Researcher: A site that mixes charged side chains with exposed nonpolar ones poses a chemical problem: a binder has to cover the greasy patches while compensating for the water it strips from the charges. Here that site is on a bacterial pesticin C-terminal domain-containing protein, and the design is an 84-residue minibinder.

Target: MAIKLPNIGLFTFEQEGQEGGRYHSRTLHVPTNGSGLTIGRGFDLKHRKPEEVISLLSEAGVCLQDAKLLSTASGLFGETAREFIEKHGLQEFEVSHQEQVNLFEQIYLDMENDVKRICDKADCVEAYGAVHWESLNQRIKDILIDLRYRGDYTPTTRRRIQRYVAQNDLASFSKEMSDKELWNKVPRERFKQRLAYLLES

Starting binder: GKIYFPPELFENDFKALKELYEKVVKADEKGKFNKIAFKSFISLHDDFSYAYKKSGVGPKYLYEMKKEIDKYKKEVEKISKKYS

Predicted starting complex, target first:
């Protein structure tokens, strides 16, 4: 099947896909001893009810039989989740490229809602001004969501960028995103790609 | 429904919380209150806690992170009271 790209969050999708390898993320895995059965870009079944897993996987395009089987791993984690893969012979199971895209888009929308929540917090509004999300520049939105995705959207970084988000000021926002010292803990490639994305005409 | 947040989000938030905690503690050791670091810590702790809660009962490593930052919160709040 051909590689598929998301309609939203393409920047973040490409950043995650290129570093982790798309092929590995499409197989079932258990990243840590505390993780549940996971597939795609962090779609973890541990905290989802079986019916939710069936619904989300089916909406993504996973066949109902597979969605039902995987849903029985709901709530499992660690070694028990790894044993599930072996017990059911799922070592070679993969979601398609399109299915991964569909799952990614659901995660991306959740991350967007979290960024909106942060922007709307009283301390943020009082310090930097209200953000009018629906009219906010799309490149600013995409970068804020990517910052949150990797934990780079913090009070420290907001002191430098958040006023320009509230002002919907792409030029000033981009200038702050170009400050190597501010972003010195961000992987170098991610820093460069974020800035390049903001500066595309 | 539950929201799944990427592990990197939690890892980097945790590192930032630890750094802010250390700034509050180091200032206190010099008889000073780092109000900016304190407010930043509380705001980020709220963001971490929101993500943690929305993830539901998380993996053991998230539980340990949450437990540790809650300990830090108690300590920075105690420090804050000394200067209020």
């Amino acid at each position: 099947m051909a590689i598929k790209l998301p309609n939203i969050g393409l920047f973040t999708f490409e950043q995650e896909g290129q570093e982790g390898g798309r092929y590995h993320s499409r197989t079932l895995h258990v990243p840590t001893n505390g993780s549940g059965l996971t597939i795609g870009r962090g779609f973890d079944l541990k905290h989802r009810k079986p019916e939710e897993v069936i619904s989300l996987l089916s909406e993504a395009g996973v066949c109902l039989q597979d969605a039902k089987l995987l849903s029985t791993a709901s709530g499992l984690f660690g070694e028990t989740a790894r044993e599930f893969i072996e017990k059911h012979g799922l070592q070679e199971f993969e979601v398609s490229h399109q299915e991964q895209v569909n799952l990614f888009e659901q995660i991306y929308l959740d991350m967007e809602n979290d960024v909106k929540r942060i922007c709307d917090k009283a301390d943020c509004v009082e310090a930097y001004g209200a953000v009018h999300w629906e009219s906010l520049n799309q490149r600013i939105k995409d970068i804020l969501i990517d910052l949150r995705y990797r934990g780079d959207y913090t009070p420290t970084t907001r002191r430098r960028i958040q006023r320009y988000v509230a002002q919907n000021d792409l030029a000033s926002f981009s200038k702050e995103m170009s400050d190597k010292e501010l972003w010195n803990k961000v992987p170098r490639e991610r820093f460069k790609q974020r800035l390049a994305y903001l500066l595309e005409s | 429904g539950k929201i799944y947040f990427p592990p990197e989000l939690f890892e980097n938030d945790f590192k930032a919380l630890k750094e802010l905690y250390e700034k509050v503690v180091k200032a206190d050791e010099k008889g000073k209150f780092n109000k900016i670091a304190f407010k930043s810590f509380i705001s980020l702790h709220d963001d971490f806690s929101y993500a943690y809660k929305k993830s539901g009962v998380g993996p053991k490593y998230l539980y340990e992170m949450k437990k540790e930052i809650d300990k830090y919160k108690k300590e920075v709040e105690k420090i804050s009271k000394k200067y209020s």

How do they meet?

Modeller: The binder's N-terminal loop lies across target D44, M111 and Y149. Its first helix meets target R148 and R150, and its second faces target R117, K121 and P155. These structures, like every effect on binding that follows, are computational predictions rather than measurements.

Researcher: Where does binder substitution L9→Y land relative to the start?

Modeller: Below it in predicted binding. Binder L9, in the first helix, rests against target M111 and R148. Tyrosine may be too bulky there, though the variant cannot be placed reliably enough to tell.

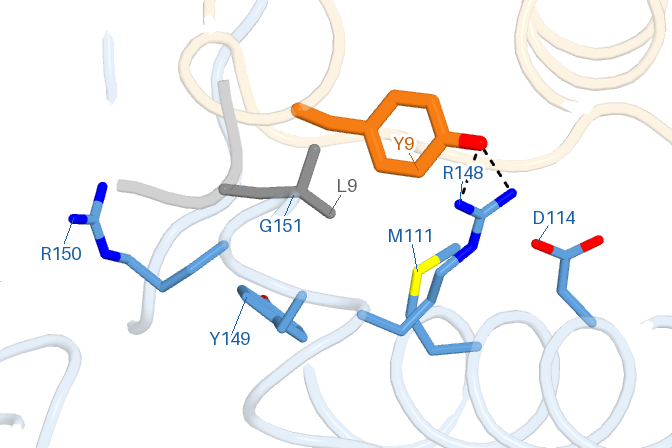
L9→Y near target M111 and R148, with the old side chain gray, the new one orange and target residues blue. The close-ups each come from a single predicted structure, whose polar contacts are dashed; some don't hold up in repeat predictions, and the text doesn't count them.

Researcher: Do N12→D and D47→F together strengthen binding?

Modeller: No, predicted binding gets weaker. Binder N12 hydrogen-bonds to the backbone of target R150, while binder D47, in the second helix, forms salt bridges with target R117, K121 and R158. The new arrangement is uncertain. Phenylalanine cannot pair with those charges, but either substitution could be responsible.

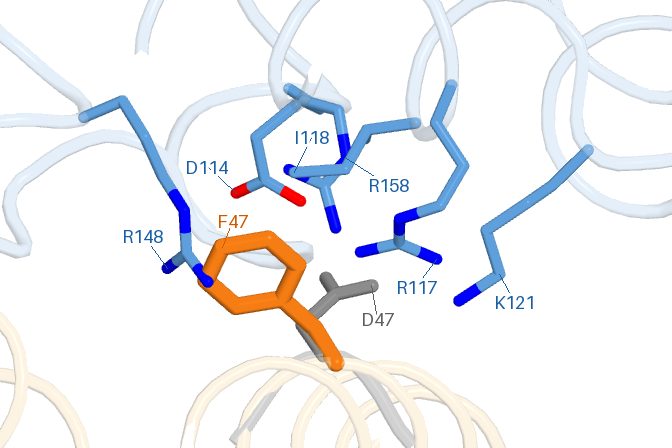
D47→F, overlaid on the earlier pose, near target R117, K121 and R158.

Researcher: Is binding enhanced by D47→Q with A51→E?

Modeller: No, it is predicted to diminish. Glutamine removes the charge of binder D47, and glutamate adds one a helical turn away, where alanine only grazes target R148. The added acid apparently fails to compensate, although the variant's contacts are unresolved.

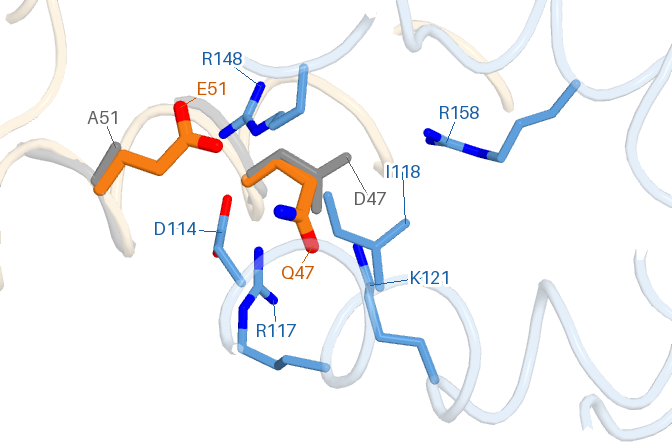
D47→Q and A51→E, overlaid on the earlier pose, near target R117, K121, R148 and R158.

Researcher: Do Y4→M and P6→L leave binding unchanged?

Modeller: No, modelled binding goes down. In the binder's opening loop, Y4 lies against target G42 and D44, and P6 against target M111 and Y149. No dependable structure emerges, but losing the aromatic ring, proline's rigidity or both could loosen that loop.

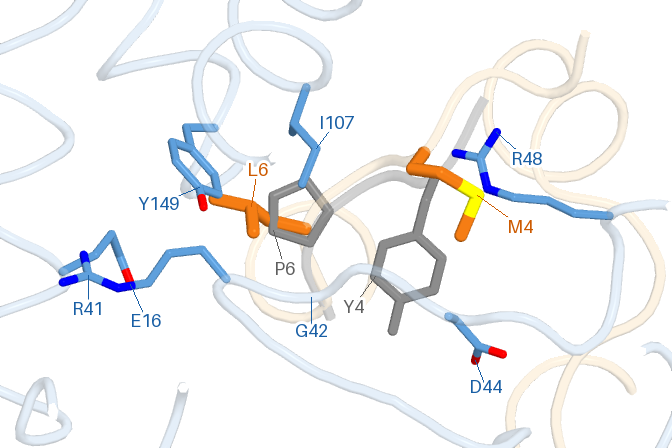
Y4→M and P6→L, overlaid on the earlier pose, near target G42, D44 and Y149.

Researcher: Where does D47→Q land on its own?

Modeller: Below the start, by prediction, and with uncertain geometry. Glutamine can hydrogen-bond but cannot replace salt bridges to target R117, K121 and R158. Every variant lacking binder D47 fares worse, suggesting that this basic cluster needs a negative partner.

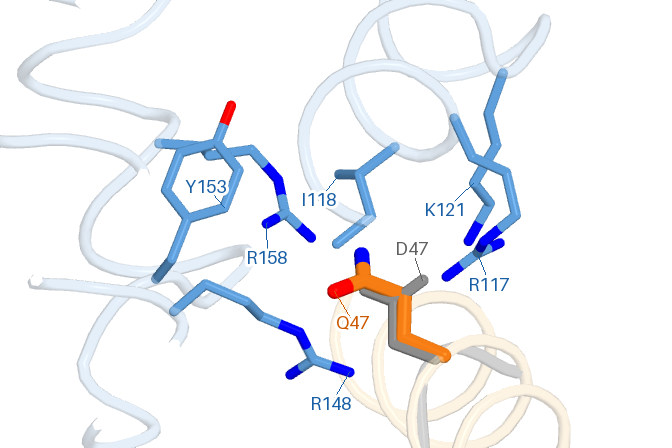
D47→Q, overlaid on the earlier pose, near target R117, K121 and R158.

Researcher: Does combining E19→Q with S55→L strengthen binding?

Modeller: No, it is expected to weaken, so the start remains the current lead. Binder E19 forms a salt bridge with target K185, while binder S55 just brushes target H47. Losing the charge pair is a plausible cause, but the effects are not separated and the variant's placement is unclear.

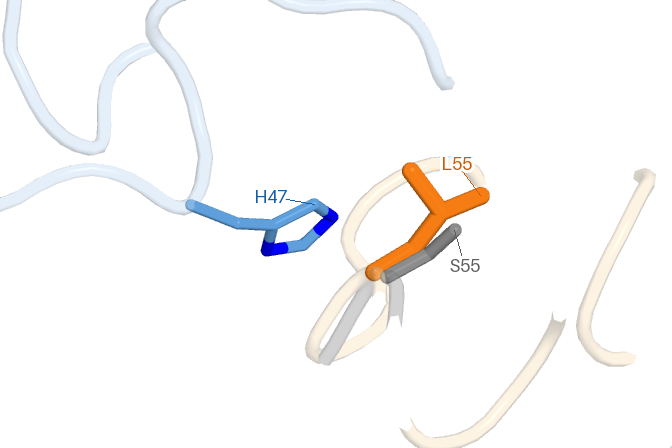
S55→L, overlaid on the earlier pose, near target H47.

Researcher: Is binding enhanced by S40→D?

Modeller: Yes, greatly enhanced in the prediction. Binder S40, in the second helix, touches target P155 and hydrogen-bonds to target R159. Aspartate keeps the proline contact and forms a salt bridge with the arginine, which probably explains the gain. This variant becomes the current lead.

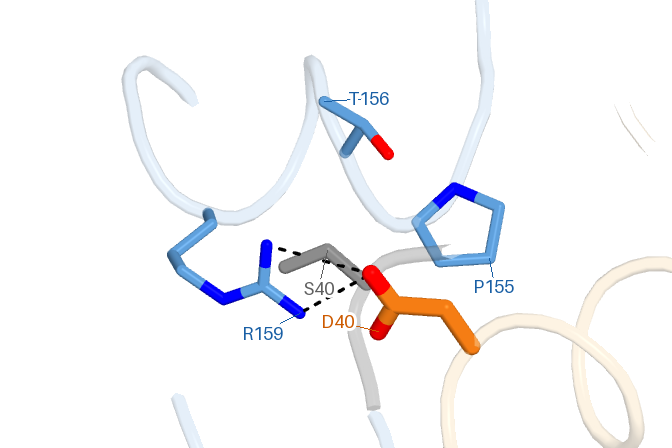
S40→D near target P155, T156 and R159.

Researcher: Do E8→W and D40→Q leave binding unchanged?

Modeller: No, computed binding drops sharply. Binder E8 hardly reaches the target, whereas tryptophan lies against target Y149 and R150 and hydrogen-bonds to the former's backbone. Glutamine, however, loses the salt bridge to target R159, and binder D47 loses a backbone hydrogen bond to target R148. Those losses may outweigh anything the ring adds.

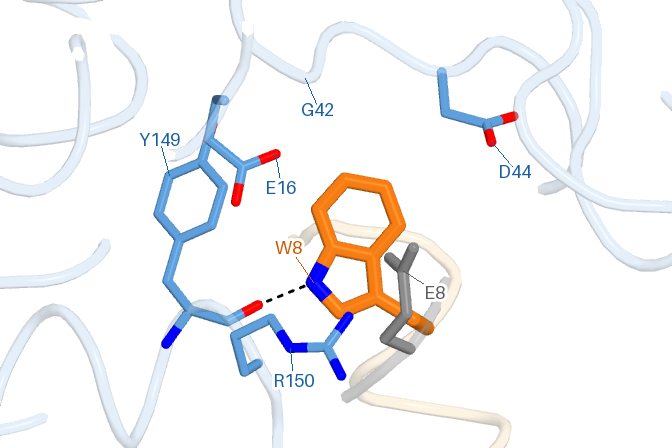
E8→W near target Y149 and R150.

Researcher: Where does Y50→Q land relative to the current lead?

Modeller: Far below it in predicted binding. Both side chains reach target R117 from the second helix, but an aromatic ring probably offers arginine a better surface. The binder's opening loop also rearranges its contacts, with Y4 losing its hydrogen bond to target G42 and gaining one to target D110, so the cost may not be purely local.

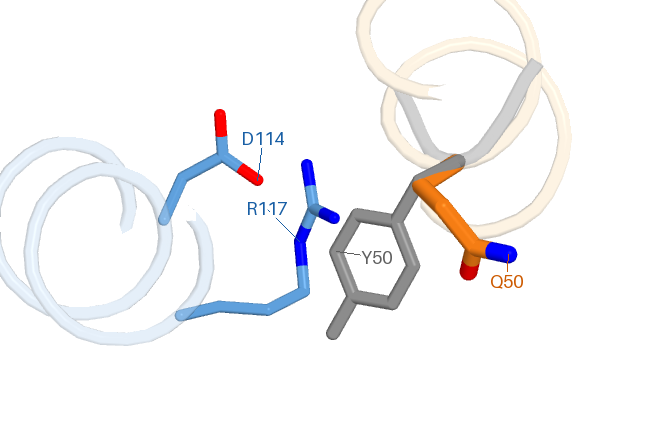
Y50→Q near target D114 and R117.

Researcher: Do E8→Q and D46→N strengthen binding?

Modeller: No, modelled binding weakens. Binder Q8 gains contact with target R150, but position 46 trades salt bridges with target R117 and K121 for a hydrogen bond to that lysine. Both substitutions remove negative charge, and the lost bridges seem the likelier cause.

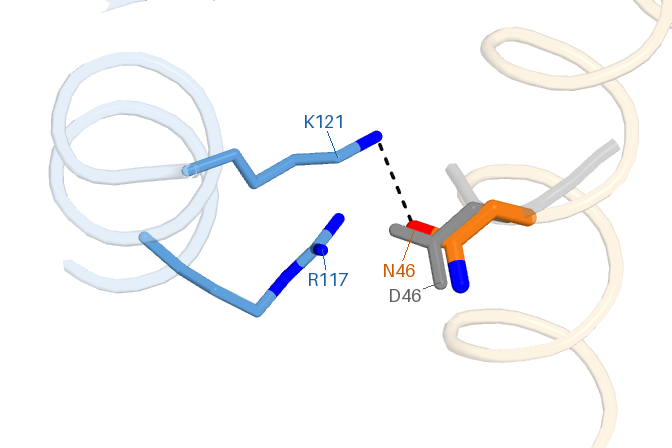
D46→N near target R117 and K121.

Researcher: Is binding enhanced by E8→I with P59→S?

Modeller: Yes, it is predicted to improve, and both join the current lead. Binder I8 settles against target R150. In the loop after the second helix, binder P59 touches target K46, H47 and G75; serine instead concentrates on H47 and hydrogen-bonds to it. Binder G58 also gains a backbone-to-backbone hydrogen bond with that histidine. The nonpolar contact, the new bonds or both could account for the gain.

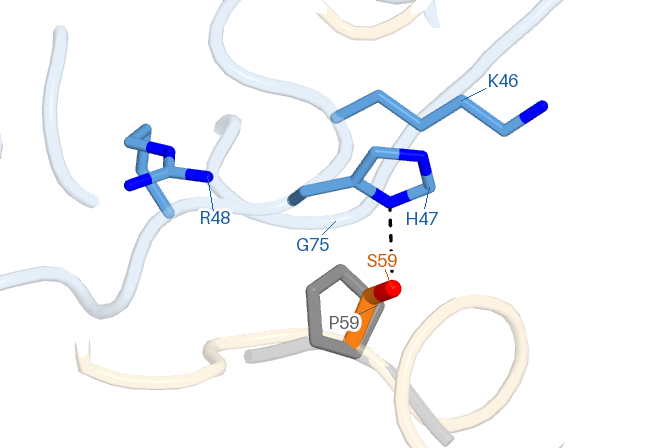
P59→S near target K46, H47 and G75.

Researcher: Does L44→V leave binding unchanged?

Modeller: No, expected binding goes down. Both residues touch target P155 from the second helix, but with valine, neighbouring binder S43 loses its hydrogen bonds to target K121 and D123, and binder N12 loses contact with target G151. The shorter, beta-branched side chain may seat the helix differently.

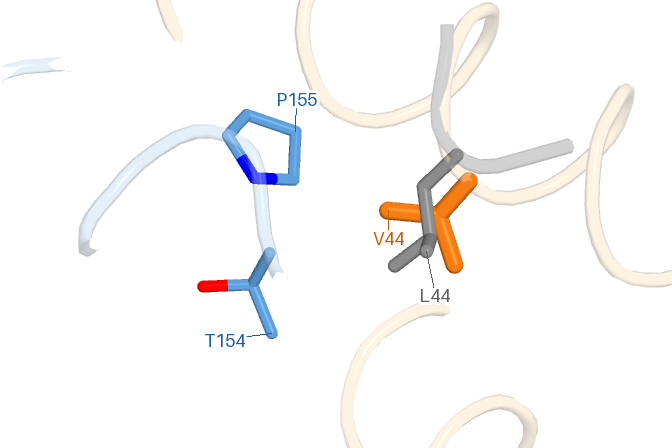
L44→V near target T154 and P155.

Researcher: Where does the variant with K2→Y and Y61→E land?

Modeller: Above the current lead in the predictions, so both are carried forward. Binder position 2 touches target E52 before and after. In the third helix, binder Y61 rests on target K46 and F77, whereas glutamate forms a salt bridge with that lysine and touches target H47. The charge pair is an appealing explanation, though neither substitution appears alone.

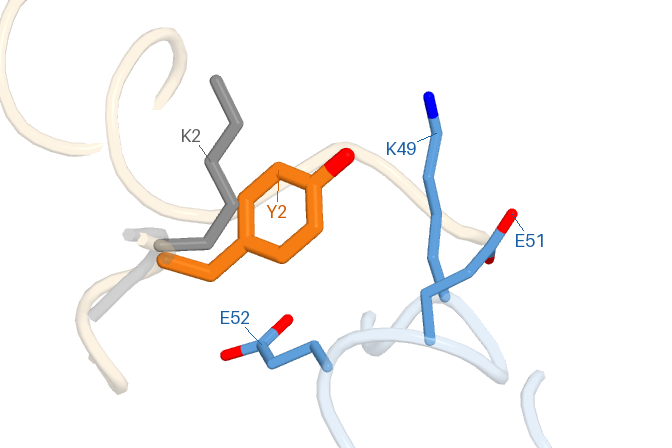
K2→Y near target K49, E51 and E52.

Researcher: Does L9→F strengthen binding?

Modeller: No, predicted binding gets much weaker. Phenylalanine meets target R148 just as leucine does, so the contacts do not explain the drop. Since tyrosine also fares worse here, the position seems to suit leucine's shape better than a rigid ring.

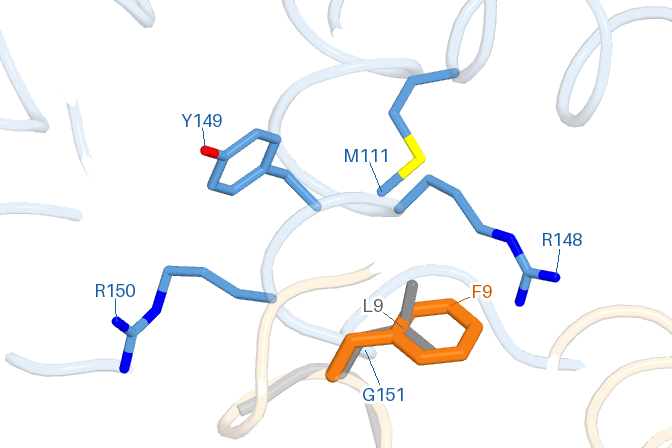
L9→F near target M111 and R148.

Researcher: Is binding enhanced by D40→K with G56→I?

Modeller: No, computed binding is diminished. Lysine touches target P155 and T156 but replaces the salt bridge with a positive charge beside target R159. Binder I56 reaches target K49, which the loop glycine scarcely contacts. Repulsion would fit the other results at position 40, although isoleucine's share is unknown.

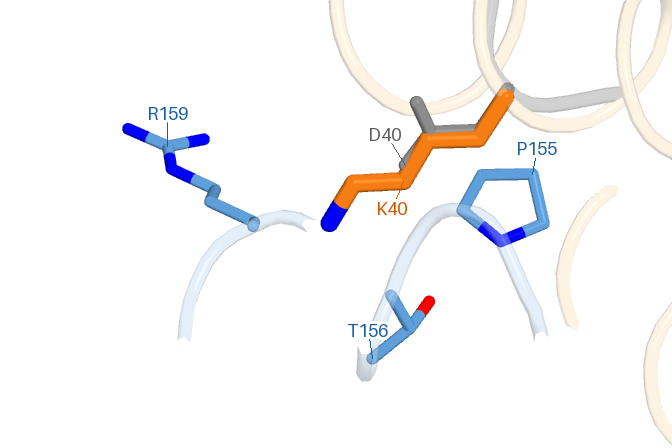
D40→K near target P155, T156 and R159.

Researcher: Do F5→N and S43→N leave binding unchanged?

Modeller: No, modelled binding falls steeply. Binder F5 covers target M111 and D114, while asparagine meets target D44 instead. Binder N43 still hydrogen-bonds to target K121 and D123, and adds R158. The whole binder shifts: its K54 pairs with target D110, but its Y2, I3 and Y4 each lose an interaction. Removing a hydrophobic anchor may unseat the loop, though either substitution could contribute.

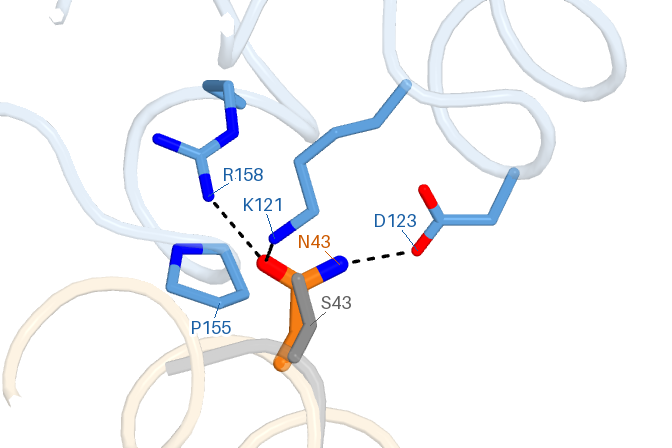
S43→N near target K121, D123, P155 and R158.

Researcher: Where does N12→S with I36→V land?

Modeller: On par in predicted binding, so the current lead stays. Binder position 12 moves its hydrogen bond from the backbone of target R150 to that of G151, and position 36 remains at the fringe of target R159. Binder E11 gains interactions with target K46 and H47 without evident net benefit. Serine seems able to do a similar job to asparagine.

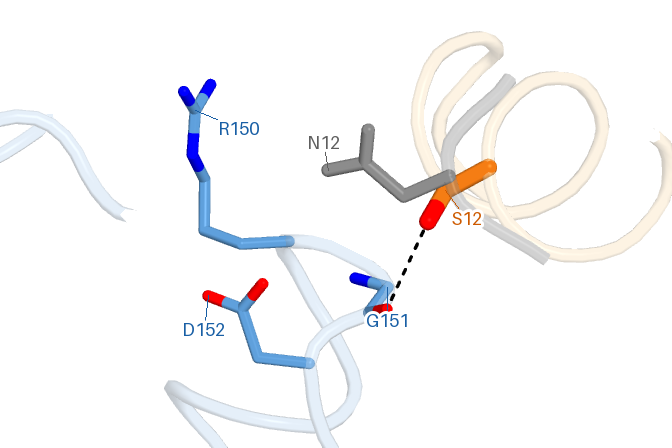
N12→S near target R150, G151 and D152.

Researcher: Which design comes out best overall?

Modeller: The one carrying K2→Y, E8→I, S40→D, P59→S and Y61→E. It is predicted to bind far better than the start, with a confidently modelled interface.

Final binder: GYIYFPPILFENDFKALKELYEKVVKADEKGKFNKIAFKDFISLHDDFSYAYKKSGVGSKELYEMKKEIDKYKKEVEKISKKYS

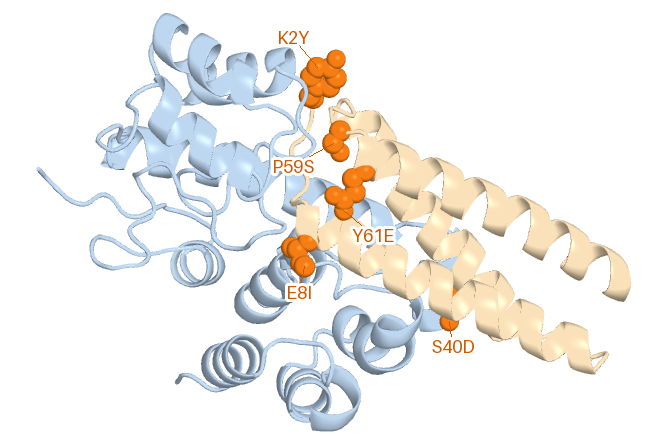
The final complex, with the target pale blue, the binder pale orange and side chains that differ from the start as orange spheres.

Researcher: What does this target want from a binder?

Modeller: The predictions favor acids along the binder's second helix: D40 opposite target R159, and D47 among target R117, K121 and R158. Paired substitutions give more tentative support to acids at binder positions 19, 46 and 61, each facing a target lysine.

They also favor fitted nonpolar surfaces, with leucine at binder positions 9 and 44, tyrosine at 50, and probably an intact Y4, F5 and P6 in the opening loop. Small hydrogen-bonding side chains appear to suit binder positions 12 and 59, while Y2 and I8 are supported only in combination. The changes to avoid are neutralizing or reversing the acids that pair with the target's basic residues, putting an aromatic ring at binder position 9, shortening L44, and swapping the binder's F5 or Y50 for an amide.